The target was a glyoxalase family protein from Haliscomenobacter.

Target sequence: MRDQQLLTIRPELQLDTTSSTPAETFQNQTLRQVLKFQHDLLVAAFRSYIRKRHGVYKALSEKGKLDWISSSLQKDQQLRQLMAGMVIGQFTGAEWEQFAANEPEYLRRLITMLIQRLQTAAEELS

Starting antibody Fv, numbered sequentially along each chain: VH: EVQLVQSGAEVKKPGESLKISCKGSGYYFTVYDIGWVRQMPGKGLEWMGIISPLDSFTSYSPSFQGQVTISADKSITTAYLQWSSLKASDTAMYYCARTGPPPDNYDLELWGQGTLVTVSS VL: DIVMTQTPLSSPVTLGQPASISCRSSQSLVEGDGDILLSWLQQRPGQPPRLLIYEGSKRKSGVPDRFSGSGAGTDFTLKISRVEAEDVGVYYCMQSYAFPLTFGGGTKVEIK

Predicted structure:
Amino acid sequence: MRDQQLLTIRPELQLDTTSSTPAETFQNQTLRQVLKFQHDLLVAAFRSYIRKRHGVYKALSEKGKLDWISSSLQKDQQLRQLMAGMVIGQFTGAEWEQFAANEPEYLRRLITMLIQRLQTAAEELS
Amino acid sequence: EVQLVQSGAEVKKPGESLKISCKGSGYYFTVYDIGWVRQMPGKGLEWMGIISPLDSFTSYSPSFQGQVTISADKSITTAYLQWSSLKASDTAMYYCARTGPPPDNYDLELWGQGTLVTVSS
Amino acid sequence: DIVMTQTPLSSPVTLGQPASISCRSSQSLVEGDGDILLSWLQQRPGQPPRLLIYEGSKRKSGVPDRFSGSGAGTDFTLKISRVEAEDVGVYYCMQSYAFPLTFGGGTKVEIK
């Protein structure tokens, strides 16, 4: 029930996985689709995080802003847990089982892809 | 000034090792992924694989899995393509290319100038 | 792997005349949100490839409007409305829908 509804509303990608490793498959079939689906909420959450830091972000150079995004998600455990949870909360039961079986690796991929997504959304974060 | 600059042409013998480089400049290197493309003499383009420089995650085309190693050093904004033992059939032009913003856009938006590798006895 | 089939292999054209290049994929390149994950590359003689068209029909910044892309599903076309001398080269379609990324075999455009 829940899983069918999630798959119906997400961007649908039909990827050939016969030549892919499990990690490549999870990145392309789960993380790519969920991050795309959750984009607006992820941006909104990060904008809220910026607002609470009283203009620090706005004062940074373009490179400084990109560094700050990466550093925040790498060093602020509460932010990382919140935003990772916003992504993981959209997994199907099967996707959760895949994630849990290889959590250190897949969490690292999730955070990297989230950082890259927020860095390329710079106009939306302003 | 946004560019990918590759290392110079190589003339090698079969059995020798080789590591060619692709240096990104003018942009924030770890925001994008770097792919490698082979073009054999007089032939079309072949996808070899991709690396995400931030965490070094790699994905290889099945044709190249185990044949080459793709790596990156983000501290010097450089990606690498490496052979442990070259074959004459490795004679080709090798391009690096930067993707659009992952995960949505894996178009090859920015290309290096190419590195010609010639392997002959 | 998604197979990309280009026709023709060679397209000799008279300067100022149109050229049309076809690309067919072995499966749909359309995402659920309607995005078309098909691009066109141009490789001029002695140069690296460059991106011309992305998302099936969108021109990359700086690409002349004589280049147009169209199509949906599995059938795609690149048209050059009036071929210029600088358009000589090889054109490739490429899909970014699934890994591994795959290219068409290329179409050589040349002036007769």

All structures and outcomes were computed rather than measured, with each substitution judged by how a structure prediction model scored the interface.

## Heavy Thr30

With tyrosine in place of heavy Thr30, the first candidate ranked far lower than the starting design. The threonine's backbone had formed a hydrogen bond with target Gln116, whereas tyrosine only grazed that residue, and heavy Pro103 also lost its packing against target Arg32. The bulky ring may have shifted how the loops sat on the target. The starting design remained the current lead.

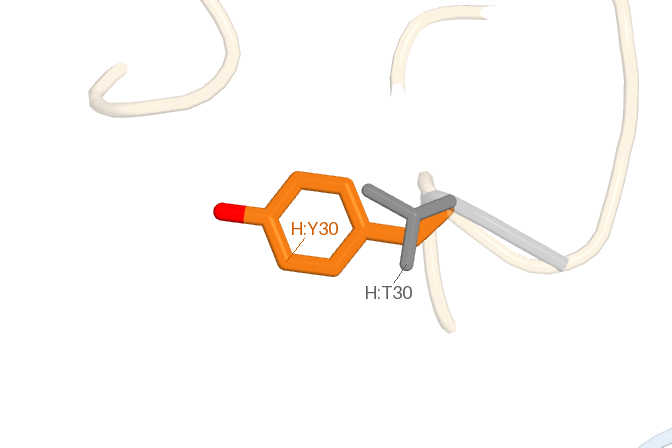
Tyrosine (orange) in place of heavy Thr30 (gray), with no target residue (blue in the close-ups) near enough to be drawn. The close-ups each come from a single predicted structure, whose polar contacts are dashed; the text goes by what most predictions agree on, which may be fewer bonds.

## Light Ala98

Tyrosine in place of light Ala98 was predicted to weaken binding greatly. Like alanine, it lay against target Leu15, and it added packing with target Asn28 and a hydrogen bond to target Ser20. However, light Phe99, light Glu31 and heavy Asp55 lost their packing against target Asn28, Leu13 and Arg109, respectively. The larger side chain apparently made its contacts at the expense of others.

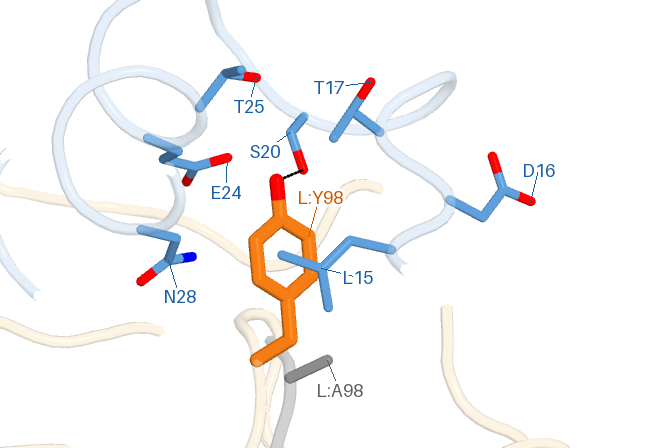
Tyrosine in place of light Ala98, with target Leu15, Ser20 and Asn28.

## Light Glu31 and Tyr97

A candidate with glutamine in place of light Glu31 and asparagine in place of light Tyr97 ranked lower. Glutamine reduced a salt bridge with target Lys36 to a hydrogen bond and lost contact with target Leu13. Asparagine kept the backbone hydrogen bond to target Arg32, but not the tyrosine's packing along target Leu13 to Leu15 or its bond to the Gln14 backbone. Either substitution could have been responsible.

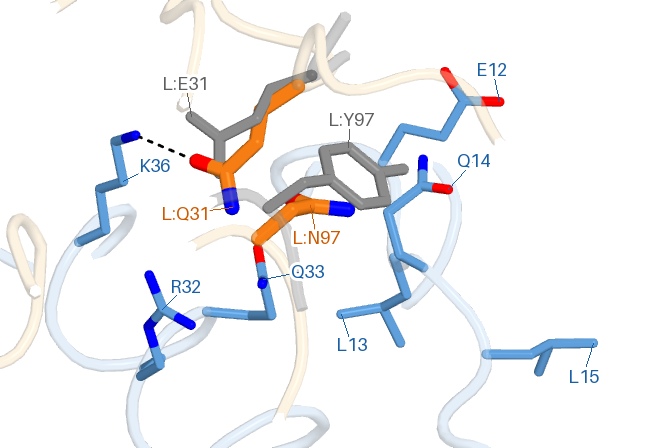
Glutamine in place of light Glu31 and asparagine in place of light Tyr97, with target Leu13, Gln14, Leu15, Arg32 and Lys36.

## Heavy Phe57 and Pro103

With aspartate in place of heavy Phe57 and phenylalanine in place of heavy Pro103, the modelled interface deteriorated sharply. Phe57, in CDR-H2, had rested on target Ala23, Glu24, Gln27 and Arg109. Pro103, in CDR-H3, had touched target Arg32 and Met113, with a backbone hydrogen bond to the former. The candidate could not be placed reliably on the target, so its new contacts were unknown.

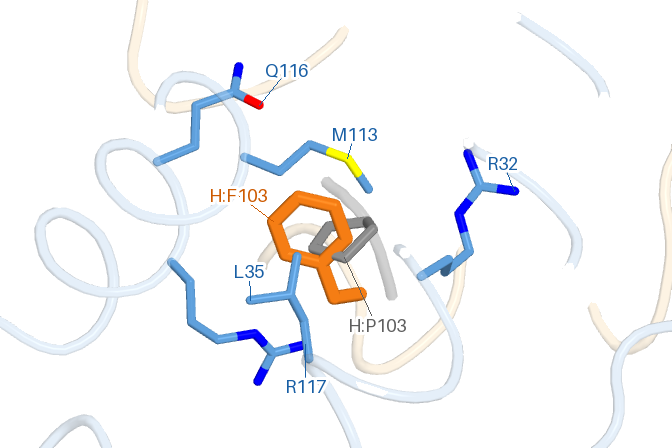
Phenylalanine in place of heavy Pro103, with target Arg32, Met113, Gln116 and Arg117.

## Aspartate at heavy 57

On its own, aspartate in place of heavy Phe57 was far inferior by the score. Again no dependable binding mode emerged, so this substitution sufficed for a large loss without any change at heavy Pro103. It removed a broad nonpolar surface and probably brought a negative charge close to target Glu24.

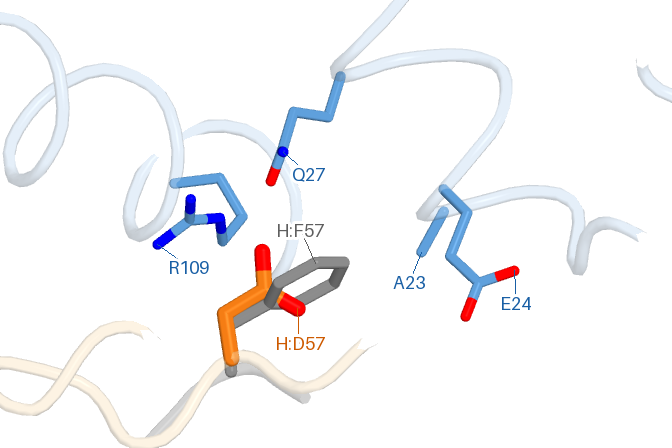
Aspartate in place of heavy Phe57, laid onto the earlier design's pose, with target Ala23, Glu24, Gln27 and Arg109.

## Serine at heavy 57

Predicted affinity decreased steeply with serine in place of heavy Phe57, and the arrangement of the complex was again uncertain. Since serine is neutral, charge repulsion could not explain both results at this position. The likelier common cause was that a short, polar side chain could not replace the ring's packing.

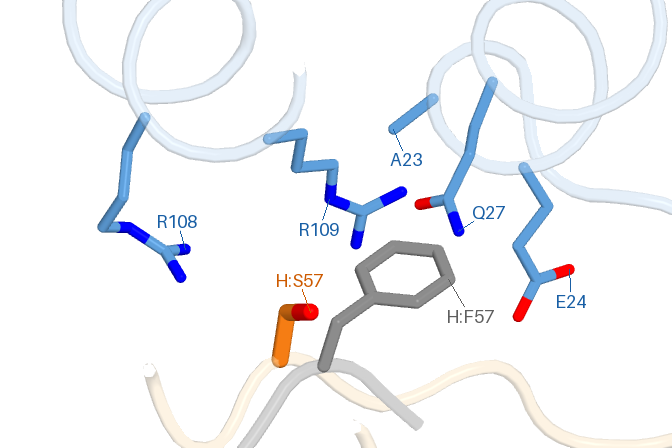
Serine in place of heavy Phe57, with target Ala23, Glu24, Gln27 and Arg109.

## Light Asp33

Lysine in place of light Asp33 ranked far lower than the current lead. The aspartate had been one of three CDR-L1 acids, with light Glu31 and Asp35, that formed salt bridges to target Lys36. The new contacts could not be modelled with confidence, but reversing the charge presumably turned an attraction into a repulsion.

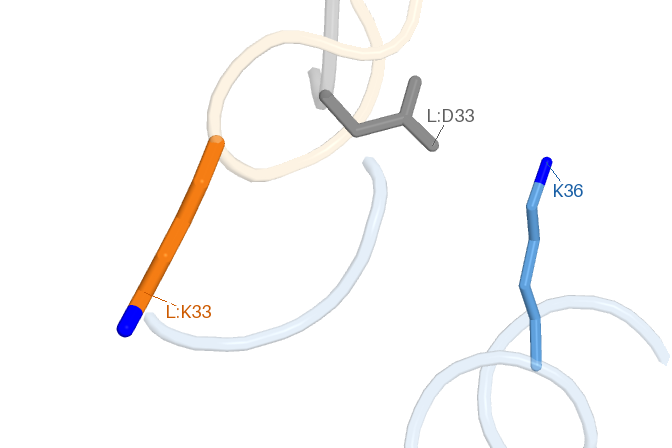
Lysine in place of light Asp33, with target Lys36.

## Heavy Leu54 and light Glu31

Isoleucine in place of heavy Leu54, together with aspartate in place of light Glu31, was predicted to weaken binding severely. The leucine had fitted against target Thr112 and Ile115, while the glutamate had reached target Leu13 and Lys36. No trustworthy complex was obtained. Although both substitutions were conservative, isoleucine branches nearer the backbone and aspartate is one carbon shorter, and either difference might have spoiled the fit.

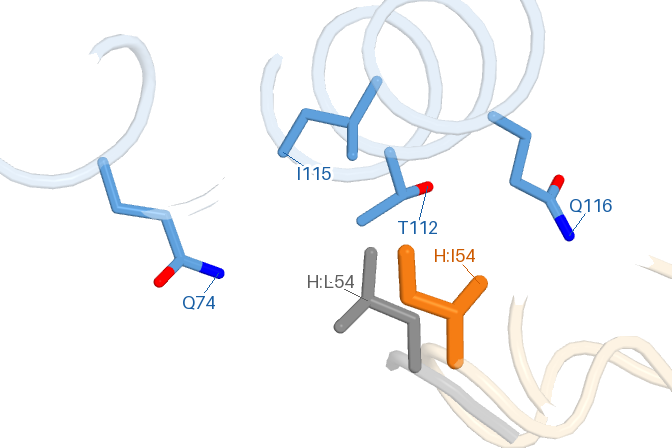
Isoleucine in place of heavy Leu54, with target Thr112, Ile115 and Gln116.

## Heavy Val31 and Asp33

With isoleucine in place of heavy Val31 and asparagine in place of heavy Asp33, both in CDR-H1, the modelled interface improved. Isoleucine kept the valine's contact with target Gln119, extended to target Leu66 and made a backbone hydrogen bond to target Gln116. Asparagine only brushed Gln116, to which the aspartate had hydrogen-bonded, and heavy Pro103 lost its contacts with target Arg32. Added nonpolar packing or the removal of a charge may have helped, but neither substitution was tested alone. Both were carried forward in the current lead.

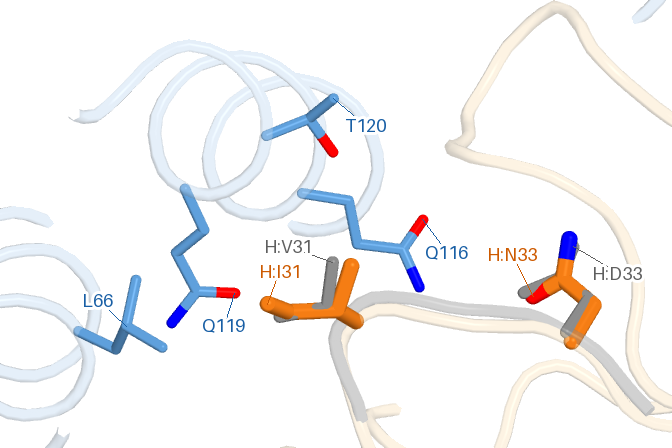
Isoleucine in place of heavy Val31 and asparagine in place of heavy Asp33, with target Leu66, Gln116 and Gln119.

## Asparagine at heavy 55

Asparagine in place of heavy Asp55 caused a large decrease in predicted affinity. The amide preserved the hydrogen bond and packing with target Thr112, but lost the salt bridge to target Arg109 and the packing against both Arg108 and Arg109. Because the two side chains are almost the same size, the result pointed to the negative charge as the important feature.

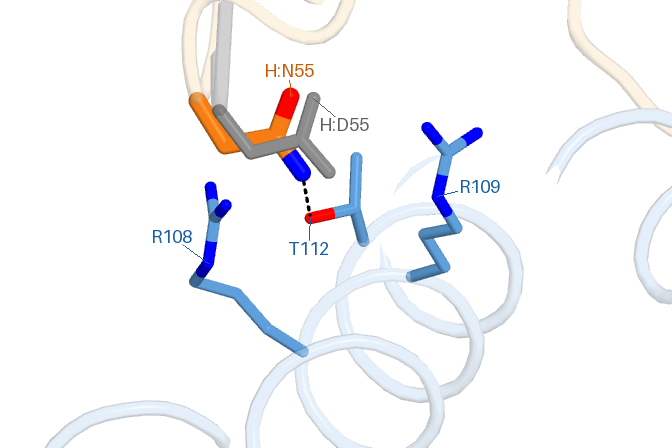
Asparagine in place of heavy Asp55, with target Arg108, Arg109 and Thr112.

## Heavy Asp104

The candidate with glutamate in place of heavy Asp104 ranked higher. In the current lead, this CDR-H3 aspartate had formed a salt bridge with target Arg117 and lain against target Arg32 and Lys36. Glutamate gave up the Lys36 contact, kept the other two and added a backbone hydrogen bond to Arg32. Its extra length may have let the backbone settle while the charge stayed paired. This candidate became the current lead.

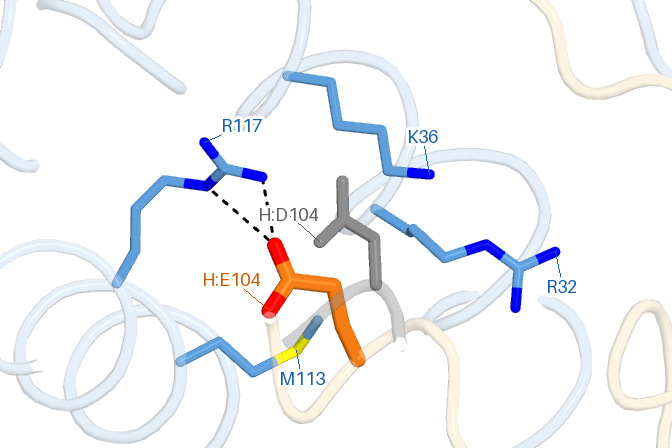
Glutamate in place of heavy Asp104, with target Arg32, Lys36 and Arg117.

## Heavy Ser59

Arginine in place of heavy Ser59 proved much inferior by the score. Serine had hydrogen-bonded to target Glu24, and arginine made a salt bridge there as well as a hydrogen bond to target Gln27. Meanwhile, heavy Tyr106 lost its own bond to that glutamine, and light Phe99 lost its contacts with target Ser20 and Glu24. The long side chain seemed to displace its neighbors, costing more than the charge pair gained.

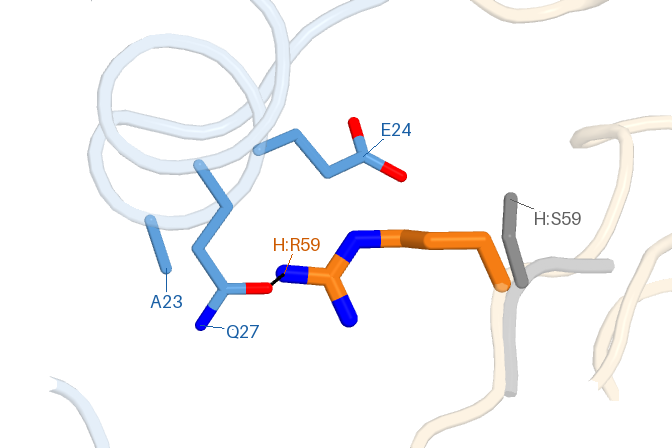
Arginine in place of heavy Ser59, with target Ala23, Glu24 and Gln27.

## Methionine at heavy 57

Methionine in place of heavy Phe57 was predicted to strengthen binding. The ring had been touching target Gln27 and Arg109, whereas methionine lay against target Glu105 and Arg109. Farther away, light Asp1 gained hydrogen bonds to target Thr17 and Ser19, and light Gln27 gained one to Thr17, although some packing was lost elsewhere. Unlike aspartate and serine, methionine retained a sizable nonpolar surface, and its flexibility may have allowed the Fv to sit more favorably. The substitution joined the current lead.

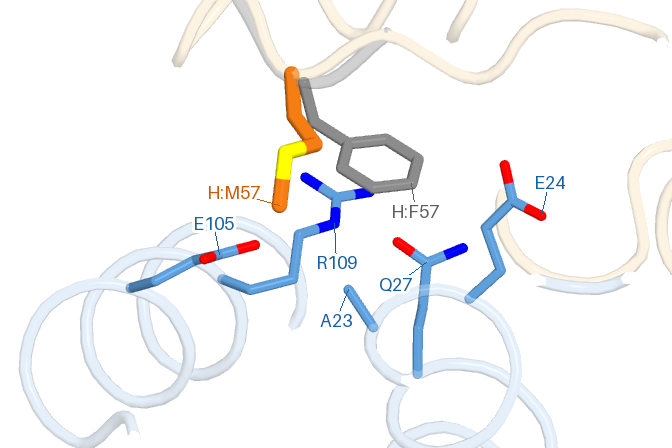
Methionine in place of heavy Phe57, with target Gln27, Glu105 and Arg109.

## Arginine at heavy 55

With arginine in place of heavy Asp55, the modelled interface deteriorated markedly. Arginine packed against target Arg108, Ile111 and Thr112 and made a backbone hydrogen bond to Arg108, but the salt bridge to target Arg109 and the hydrogen bond to Thr112 disappeared. New backbone bonds from heavy Ser56 and Thr58 did not compensate. As with asparagine, the result suggested that this basic patch called for an acid, and the current lead was retained.

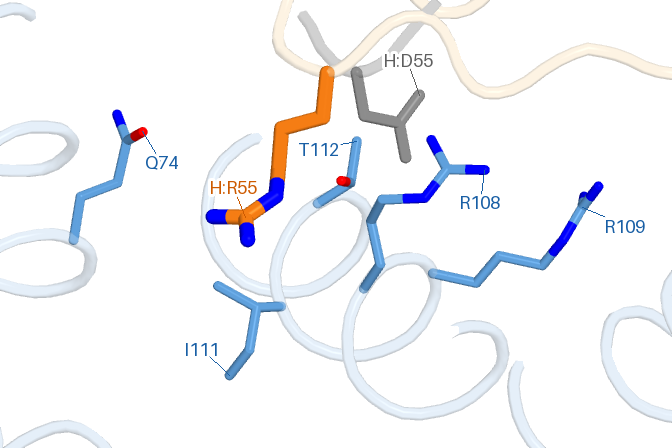
Arginine in place of heavy Asp55, with target Arg108, Arg109, Ile111 and Thr112.

## The final design and the target's preferences

The best design overall ranked far higher than the start. It carried heavy Ile31, Asn33, Met57 and Glu104, with the light chain unchanged.

Final sequence: VH: EVQLVQSGAEVKKPGESLKISCKGSGYYFTIYNIGWVRQMPGKGLEWMGIISPLDSMTSYSPSFQGQVTISADKSITTAYLQWSSLKASDTAMYYCARTGPPPENYDLELWGQGTLVTVSS VL: DIVMTQTPLSSPVTLGQPASISCRSSQSLVEGDGDILLSWLQQRPGQPPRLLIYEGSKRKSGVPDRFSGSGAGTDFTLKISRVEAEDVGVYYCMQSYAFPLTFGGGTKVEIK

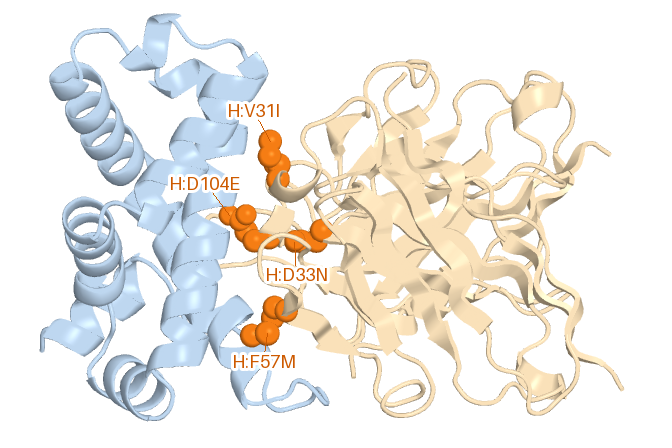
The final complex, with the target pale blue, the binder pale orange and the side chains that differ from the start as orange spheres.

The predictions favored acids facing the target's basic residues: heavy Asp55 at Arg109, heavy Glu104 at Arg117, and light Glu31, Asp33 and Asp35 around Lys36. They also favored substantial nonpolar surface at heavy 57, where methionine outranked phenylalanine, and the pairing of isoleucine at heavy 31 with asparagine at heavy 33. In the final model, heavy Tyr28 and Ile31 covered target Leu66, heavy Leu54 met target Ile115, and light Tyr97 lay on target Leu13 and Leu15. Heavy Asn33, Ser52 and the Thr30 backbone hydrogen-bonded to target Gln116, although many of these positions were never varied alone.

The predictions disfavored neutralizing or reversing the charge at heavy 55, reversing it at light 33, and putting short polar residues at heavy 57. At heavy 30, heavy 59 and light 98, they preferred the small threonine, serine and alanine to the bulky replacements tried, even where those made more contacts of their own.